A binder for this site has to cover greasy side chains while satisfying the acids, amides and backbone groups around them, since burying a polar group without a partner is costly. The target is a glutathione peroxidase from an unclassified Phenylobacterium, possibly a single domain of it, and the binder is a nanobody. Every structure and binding effect here is predicted by computer, not measured.

Target: MSEETPPALPDRLSVDPNSPYYDADVLQRNVGVRFKGQDKTNVEEYCVSEGWVRLAVGNSKDRHGNALTMKLQGPVEPYYREG

Starting nanobody: DVQLQESGGGLVQAGGSLRLSCAASGSILDWYLLGWWRQAPGKEREFVARIESNGRIKLADSVKGRFTISIDSAENTLALQMNRLKPEDTAVYYCFAARLYGYWGQGTQVTVSS

Predicted complex (target, then binder):
């Protein structure tokens, strides 16, 4: 029987499969992130206890071809989105 | 704008096969997680299959050995091959694509008659 409730959202979550904070079971359930009270759709990593998000910067790439990101400090509230 | 478009649903007899496809805006390879979920009448949406950016695949236990998830780079689509279909597989099937924030397609109906 499938679980009716999702697992608790982790304090820190990353989309990078090489990160220790990667969790595909969580990511498959559609995670939203409010940062400073605003929904952000370009979050690639968050940490609630340290109070930051890492955001993708449009389609920009760094000099190694990886997506450019920037880290912003502030209150973070992750949640499961109703699909 | 993110757009996901499923196709390939329909009516099939038990034991039959269907192949679902999902076209995503932009390159299908730019997503960190791609997958399929389904929802039968009166039930919650349930996980079916996923493929991760590192190539790792997970299938729900109820579909292991019968369903295969894949990326078709040439067609720029996510696919779900569904074999040995059962009436219990009847549902609307949704494509899912995520960076962290995810998006659902509109769904395609699969109906398996006994």
């Amino acid at each position: 029987m499938s679980e009716e409730t999702p697992p608790a959202l982790p304090d820190r979550l990353s989309v990078d499969p090489n990160s220790p904070y990667y969790d595909a079971d969580v990511l498959q359930r559609n995670v939203g992130v409010r940062f400073k009270g605003q929904d952000k759709t370009n979050v690639e990593e968050y940490c609630v206890s340290e109070g930051w998000v890492r955001l993708a910067v449009g389609n920009s790439k760094d000099r190694h071809g990886n997506a450019l990101t920037m880290k912003l400090q502030g209150p973070v509230e992750p949640y499961y989105r109703e699909g | 704008d993110v757009q996901l478009q499923e196709s390939g649903g329909g009516l099939v007899q038990a034991g039959g096969s269907l192949r679902l496809s999902c076209a995503a805006s932009g390159s299908i390879l730019d997503w960190y997680l791609l997958g399929w979920w389904r929802q039968a009448p009166g039930k919650e949406r349930e996980f079916v299959a996923r493929i991760e950016s590192n190539g790792r695949i997970k299938l729900a236990d109820s579909v292991k050995g019968r369903f295969t998830i894949s990326i078709d780079s040439a067609e720029n689509t996510l696919a779900l091959q569904m074999n040995r279909l059962k009436p219990e597989d009847t549902a609307v099937y949704y494509c899912f694509a995520a960076r962290l924030y995810g998006y659902w397609g509109q769904g395609t109906q699969v109906t398996v008659s006994s």

Numbering is sequential along each chain rather than following an antibody scheme. Mutations are always in the binder, and the residues they contact belong to the target. Each design is compared with the reference, the best design so far.

Q: What happens with valine in place of Tyr32, leucine in place of Phe96, isoleucine in place of Arg99 and phenylalanine in place of Leu100? In CDR1, Tyr32 contacts target Val15 and Glu44. In CDR3, Phe96 meets Gln28 and Asn30, Arg99 grazes the surface, and Leu100 nestles among Leu13, Val15, Leu27, Val31, Val43 and Tyr46.

A: The design badly underperforms in silico, with no reliable pose. Phenylalanine may crowd the hydrophobic patch, but no mutation is tested alone.

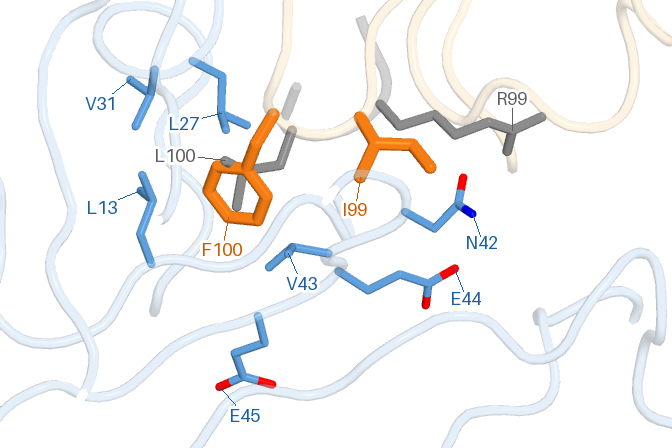
Phenylalanine at 100 and isoleucine at 99 near target Leu13, Leu27, Val31 and Glu44, with old side chains gray, new ones orange and target residues blue. In every panel, a dashed line is a polar contact in that particular model; some don't hold up in repeat predictions, and the text doesn't count them.

Q: What about proline in place of Glu52 and lysine in place of Arg99? Glu52, in CDR2, hydrogen-bonds to target Tyr22 and rests against Ala24, while Arg99 brushes Val15, Leu27 and Glu44.

A: The pair is predicted to be strongly deleterious. Proline hardly reaches Tyr22, and lysine makes only glancing contact. The lost hydrogen bond and a stiffened loop are plausible causes.

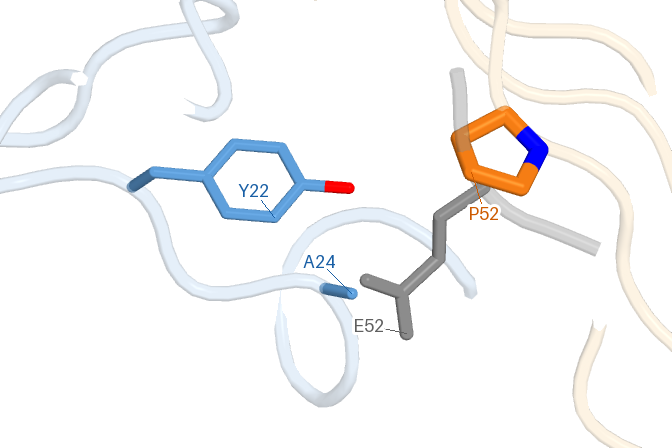
Proline at 52 beside target Tyr22 and Ala24.

Q: How about asparagine in place of Tyr32, glutamine in place of Glu52, glycine in place of Ser53 and isoleucine in place of Tyr101? Tyr32 and Glu52 hydrogen-bond to target Glu44 and Tyr22 respectively, and Ser53 skims Pro17. Tyr101 lies against Gly32 and Thr41 and bonds to Arg81.

A: This design falls far behind in silico and cannot be placed with confidence. Disturbing several polar contacts together may be too much.

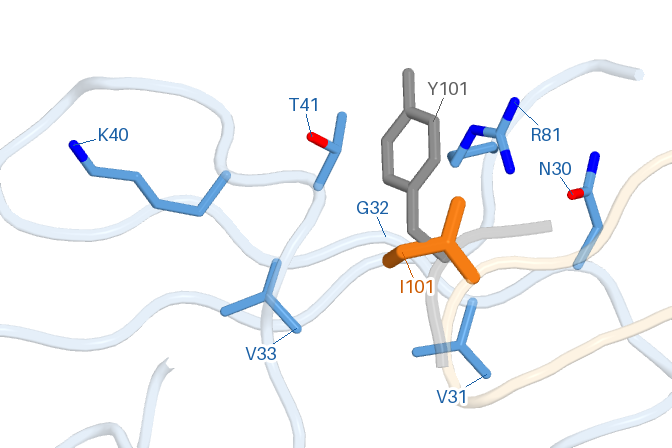
Isoleucine at 101 near target Gly32, Thr41 and Arg81.

Q: What follows from aspartate in place of Leu29 and arginine in place of Tyr101? Leu29 has no lasting contact, while Tyr101 touches target Gly32, Thr41 and Arg81.

A: The change is predicted to be neutral. Arginine still lies along Thr41 and Arg81, despite the latter's like charge. Its long side chain may substitute for the ring's packing.

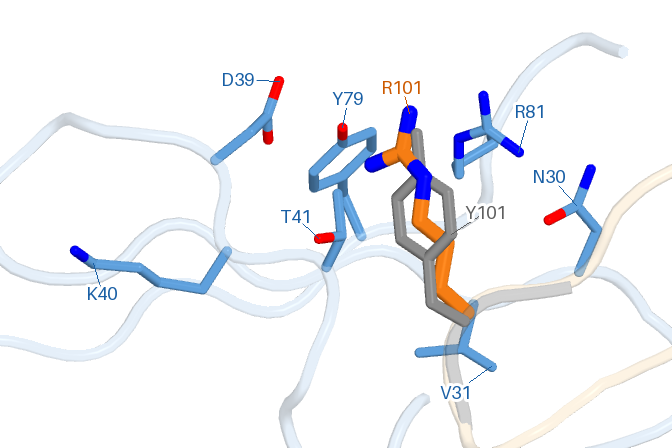
Arginine at 101 near target Thr41 and Arg81.

Q: And phenylalanine in place of Tyr32, with alanine in place of Leu33? Tyr32 bonds to target Glu44, and Leu33 covers Ala24, Leu27 and Gln28 on a helix.

A: A large loss is predicted. Neither new residue keeps steady contact, probably because phenylalanine lacks the hydroxyl and alanine is too short to reach the helix.

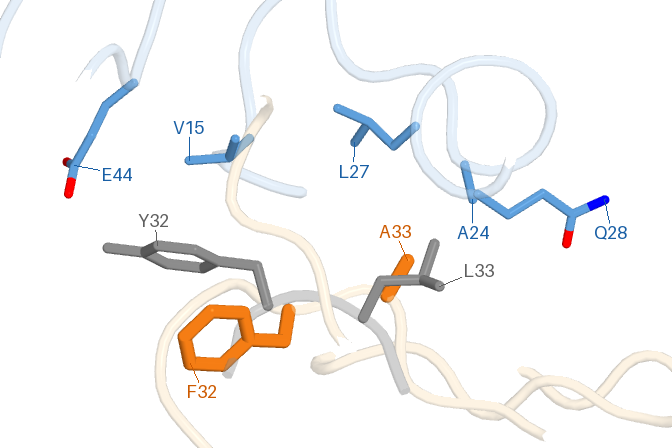
Phenylalanine at 32 and alanine at 33 near target Val15, Leu27 and Glu44.

Q: What comes of threonine in place of Arg50, tyrosine in place of Phe96, valine in place of Leu100 and phenylalanine in place of Tyr101? Arg50, in CDR2, forms a salt bridge with target Asp25 and bonds to Gln28. The others contact Gln28, the hydrophobic patch and Arg81, respectively.

A: The design underperforms severely in silico, leaving its pose uncertain. Losing the salt bridge and shortening the side chain in the patch could both contribute.

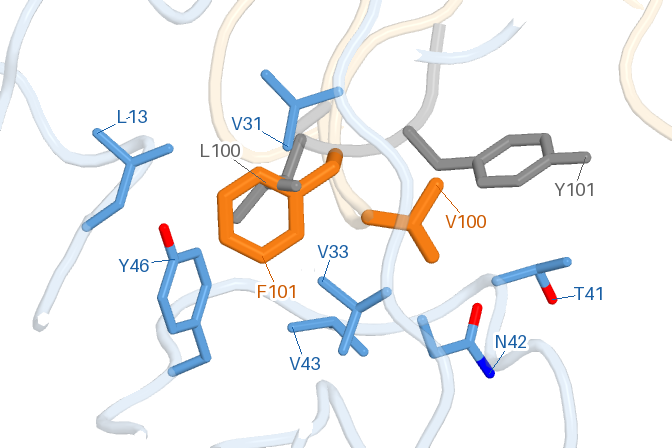
Phenylalanine at 101 and valine at 100 near target Leu13, Val31, Thr41 and Val43.

Q: What about arginine in place of Tyr32 and valine in place of Gly102? Tyr32 contacts target Val15 and Glu44, and the backbone of Gly102 bonds to Asn30 and Arg81.

A: The design outperforms the reference in silico and replaces it. Arginine keeps the Val15 contact, valine keeps the backbone bond to Arg81, and binder Trp104 now bonds to Asn30. Other contacts disappear, so the gain has no obvious explanation.

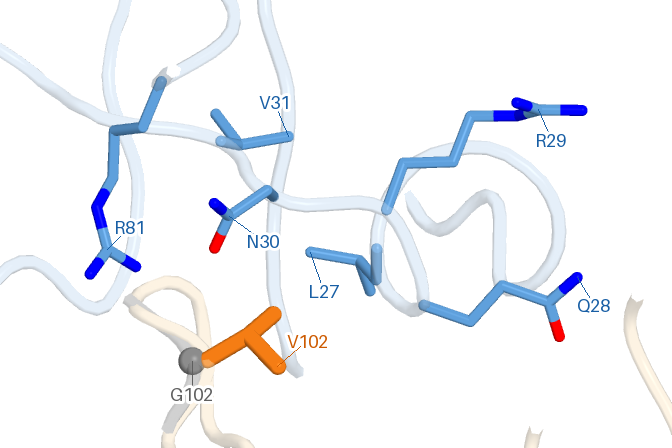
Valine at 102 near target Asn30 and Arg81.

Q: How does the binder take phenylalanine in place of Leu33 and glycine in place of Arg99? Leu33 sits on the target helix, and Arg99 now forms a salt bridge with Glu44.

A: The mutations are predicted to be highly deleterious, and no dependable pose emerges. The ring may be too bulky, while glycine gives up the charge pairing.

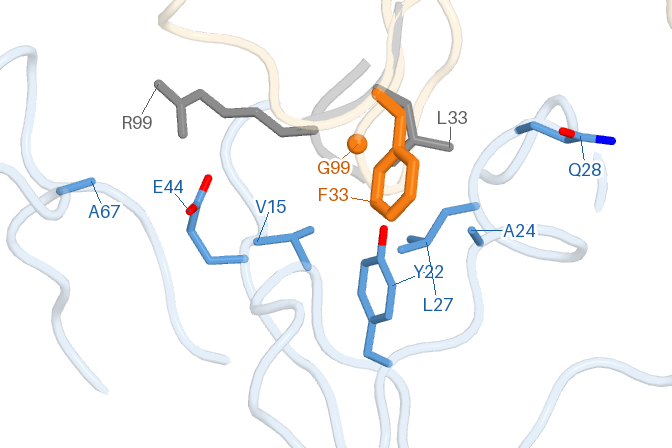
Phenylalanine at 33 and glycine at 99, overlaid on the earlier pose, near target Leu27, Gln28 and Glu44.

Q: What about alanine in place of Phe96 and serine in place of Tyr103? Phe96 leans on target Gln28, and Tyr103 just reaches Thr41.

A: The design does far worse in silico. Both positions lose contact, and binder residues 101 and 102 lose their bonds to Arg81, despite gains elsewhere. The rings may help hold CDR3 in shape.

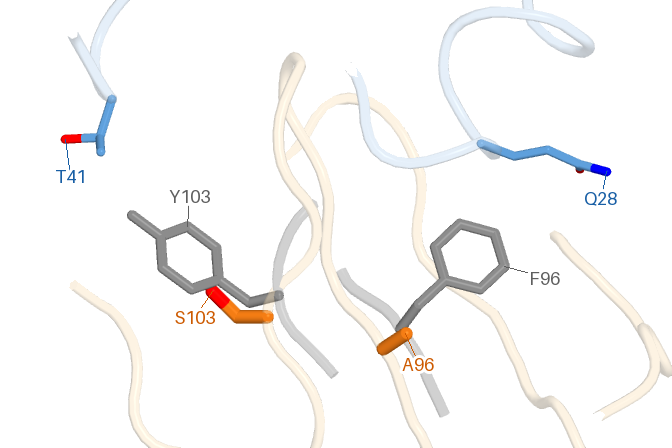
Alanine at 96 and serine at 103 with target Gln28 and Thr41.

Q: What happens with methionine in place of Trp31, tyrosine in place of Arg32, threonine in place of Arg56 and glycine in place of Val102? Trp31 and Arg56 have no steady contacts, Arg32 touches target Val15, and Val102 bonds to Arg81.

A: The design underperforms in silico. Tyrosine regains Glu44, but binder Trp104 loses its bond to Asn30. This fits the earlier gain at 32 and 102 being undone.

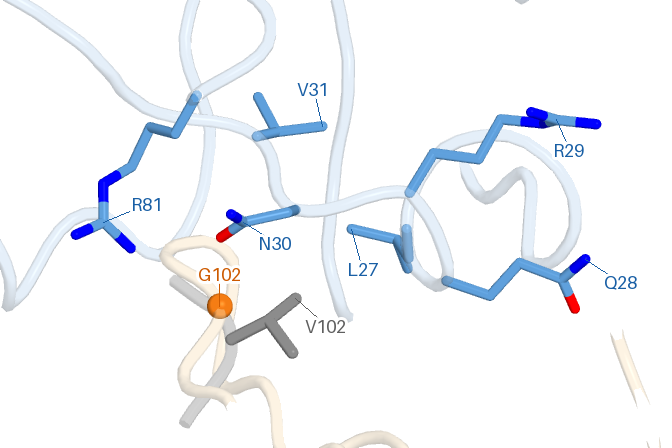
Glycine at 102 near target Asn30 and Arg81.

Q: What happens with methionine in place of Trp31, isoleucine in place of Leu33, serine in place of Arg56 and serine in place of Val102? Trp31 and Arg56 lack steady contacts, Leu33 covers the target helix, and Val102 bonds to Arg81 through its backbone.

A: The set is predicted to be beneficial and becomes the reference. Isoleucine preserves the helix contacts, serine at 102 adds hydrogen bonds to Asn30 and Arg81, and binder Arg32 reaches the backbone of target Val15 and Gly65. A small hydroxyl seems to suit this polar edge, though its share of the gain is unknown.

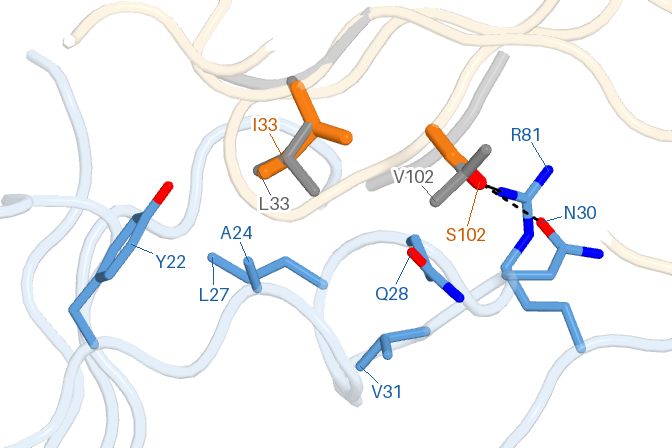
Isoleucine at 33 and serine at 102 near target Leu27, Asn30 and Arg81.

Q: What about methionine in place of Leu34 and threonine in place of Ile57? Neither residue steadily touches the target.

A: This design outperforms the reference in silico and is carried forward. Both positions remain out of contact, while binder Arg32 gains a bond to the backbone of target His64. Any effect is probably indirect, perhaps through loop positioning.

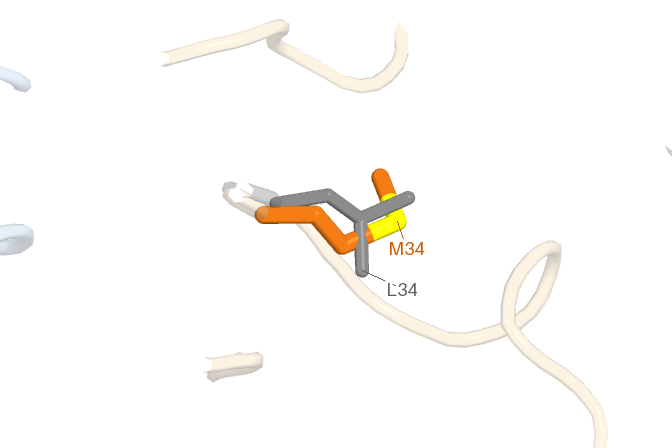
Methionine at 34, with no target residue close enough to draw.

Q: And lysine in place of Arg32, with leucine in place of Ile33? Arg32 bonds to target Asn66 and the backbone of Val15, His64 and Gly65. Ile33 contacts Ala24 and Leu27.

A: The pair is predicted to be deleterious. Leucine meets Leu27 and Gln28, while lysine keeps only its packing against Val15. Its single amine probably cannot reproduce arginine's spread of hydrogen bonds.

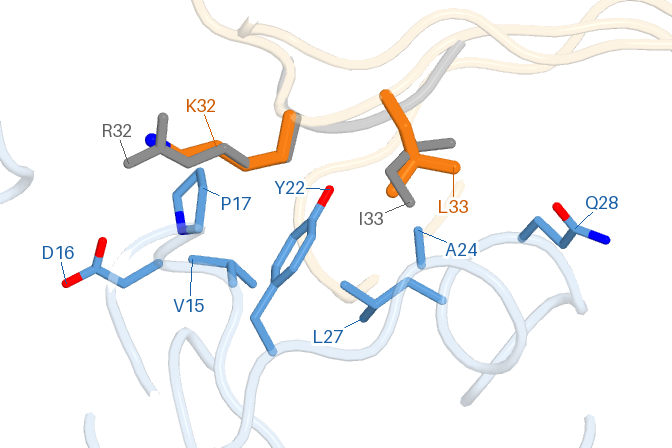
Lysine at 32 and leucine at 33 near target Val15, Pro17 and Leu27.

Q: What follows from threonine in place of Arg50, asparagine in place of Phe96, serine in place of Arg99 and phenylalanine in place of Tyr101? The arginines pair with target Asp25 and Glu44 respectively, Phe96 touches Gln28, and Tyr101 bonds to Arg81.

A: The predicted loss is large, and the pose is unresolved. Removing the salt bridges at 50 and 99 is a likely contributor.

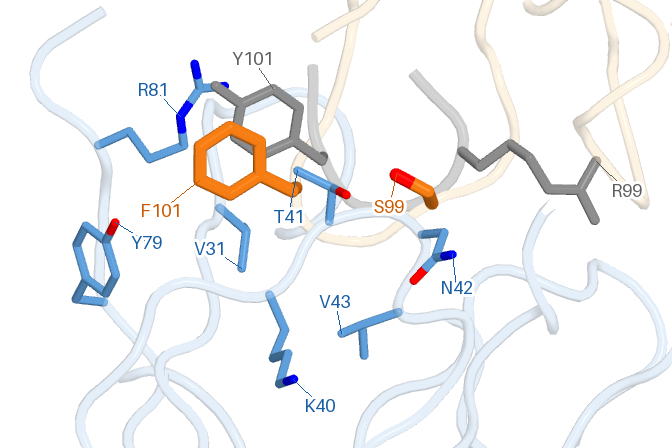
Phenylalanine at 101 and serine at 99 with target Thr41, Val43 and Arg81.

Q: How about arginine in place of Ile33 and proline in place of Arg99? Ile33 rests on target Ala24 and Leu27, while Arg99 pairs with Glu44 and bonds to the Gly65 backbone.

A: The design underperforms heavily in silico, without a credible pose. Arginine would put charge against a nonpolar surface, and proline cannot supply the lost bonds.

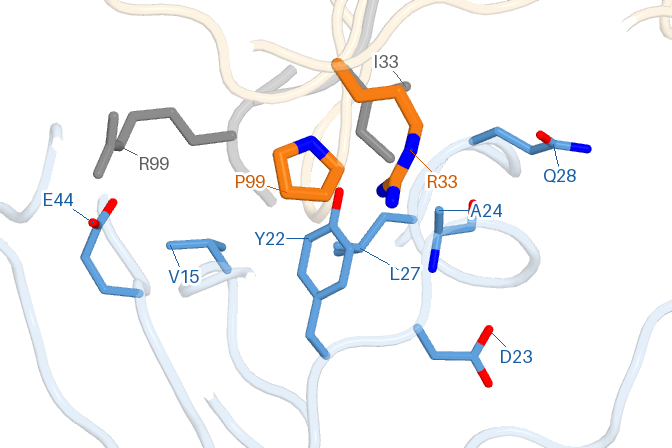
Proline at 99 and arginine at 33, overlaid on the earlier pose, near target Ala24, Leu27 and Glu44.

Q: What about lysine in place of Arg32 and asparagine in place of Arg50? Arg32 bonds to the target loop around Gly65, and Arg50 holds Asp25 and Gln28.

A: These mutations are predicted to be strongly deleterious. Lysine loses the loop bonds, and asparagine keeps Gln28 but not Asp25. The drop exceeds that of the previous lysine design, suggesting that the salt bridge matters.

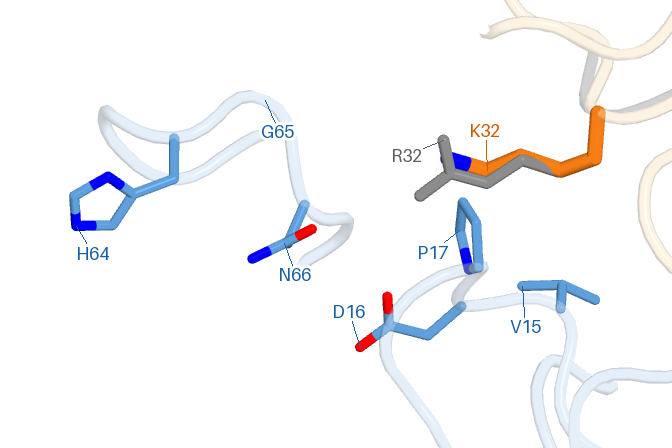
Lysine at 32 near target Val15, His64, Gly65 and Asn66.

Q: What comes of lysine in place of Arg32 and glycine in place of Ser102? Arg32 engages target Val15 and the Gly65 loop, while Ser102 bonds to Asn30 and Arg81.

A: The design underperforms in silico. Lysine retains Val15 packing and a Gly65 bond, glycine keeps only its backbone bond to Arg81, and binder Trp104 lets go of Asn30. The thinner hydrogen bonding probably explains the loss.

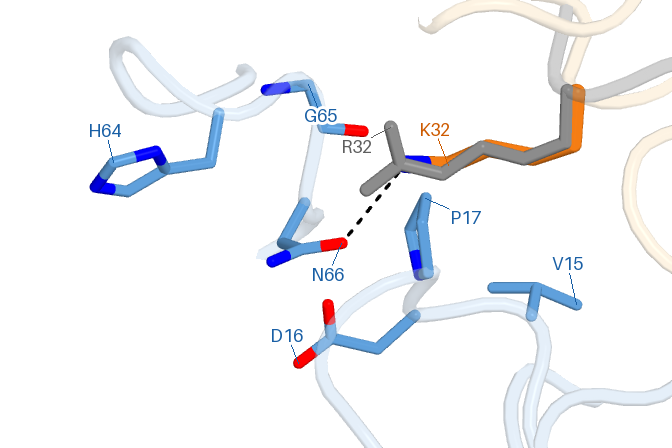
Lysine at 32 beside target Val15, Pro17 and Gly65.

The best design is the one that introduces Met34 and Thr57, carrying Met31, Arg32, Ile33, Ser56 and Ser102 from earlier references. It far outperforms the start in silico, with a confidently predicted interface.

Final nanobody: DVQLQESGGGLVQAGGSLRLSCAASGSILDMRIMGWWRQAPGKEREFVARIESNGSTKLADSVKGRFTISIDSAENTLALQMNRLKPEDTAVYYCFAARLYSYWGQGTQVTVSS

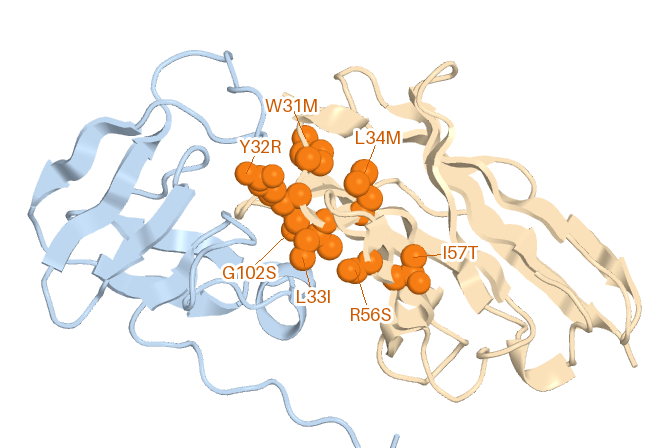
The final complex, with the target pale blue, the binder pale orange and side chains that differ from the start as orange spheres.

The predictions favor aliphatic binder side chains on the target's nonpolar surfaces: leucine at 100 in the patch around Leu13, Val31 and Val43, and isoleucine or leucine at 33 against the helix. Binder Trp37, Phe47 and Phe96 gather around target Gln28.

Around this core, they favor arginine at 32 for the target's backbone near Gly65, Arg50 and Lys58 for target Asp25, Arg99 for target Glu44, and Glu52 for target Tyr22. Binder Ser102 and Trp104 satisfy target Asn30, and position 101 accepts tyrosine or arginine beside target Arg81.

The changes to avoid appear to be lysine at 32, a tiny, aromatic or charged residue at 33, proline at 52, and loss of Arg50, Phe96, Arg99 or Leu100. Every design combines mutations, so each of these preferences remains an inference.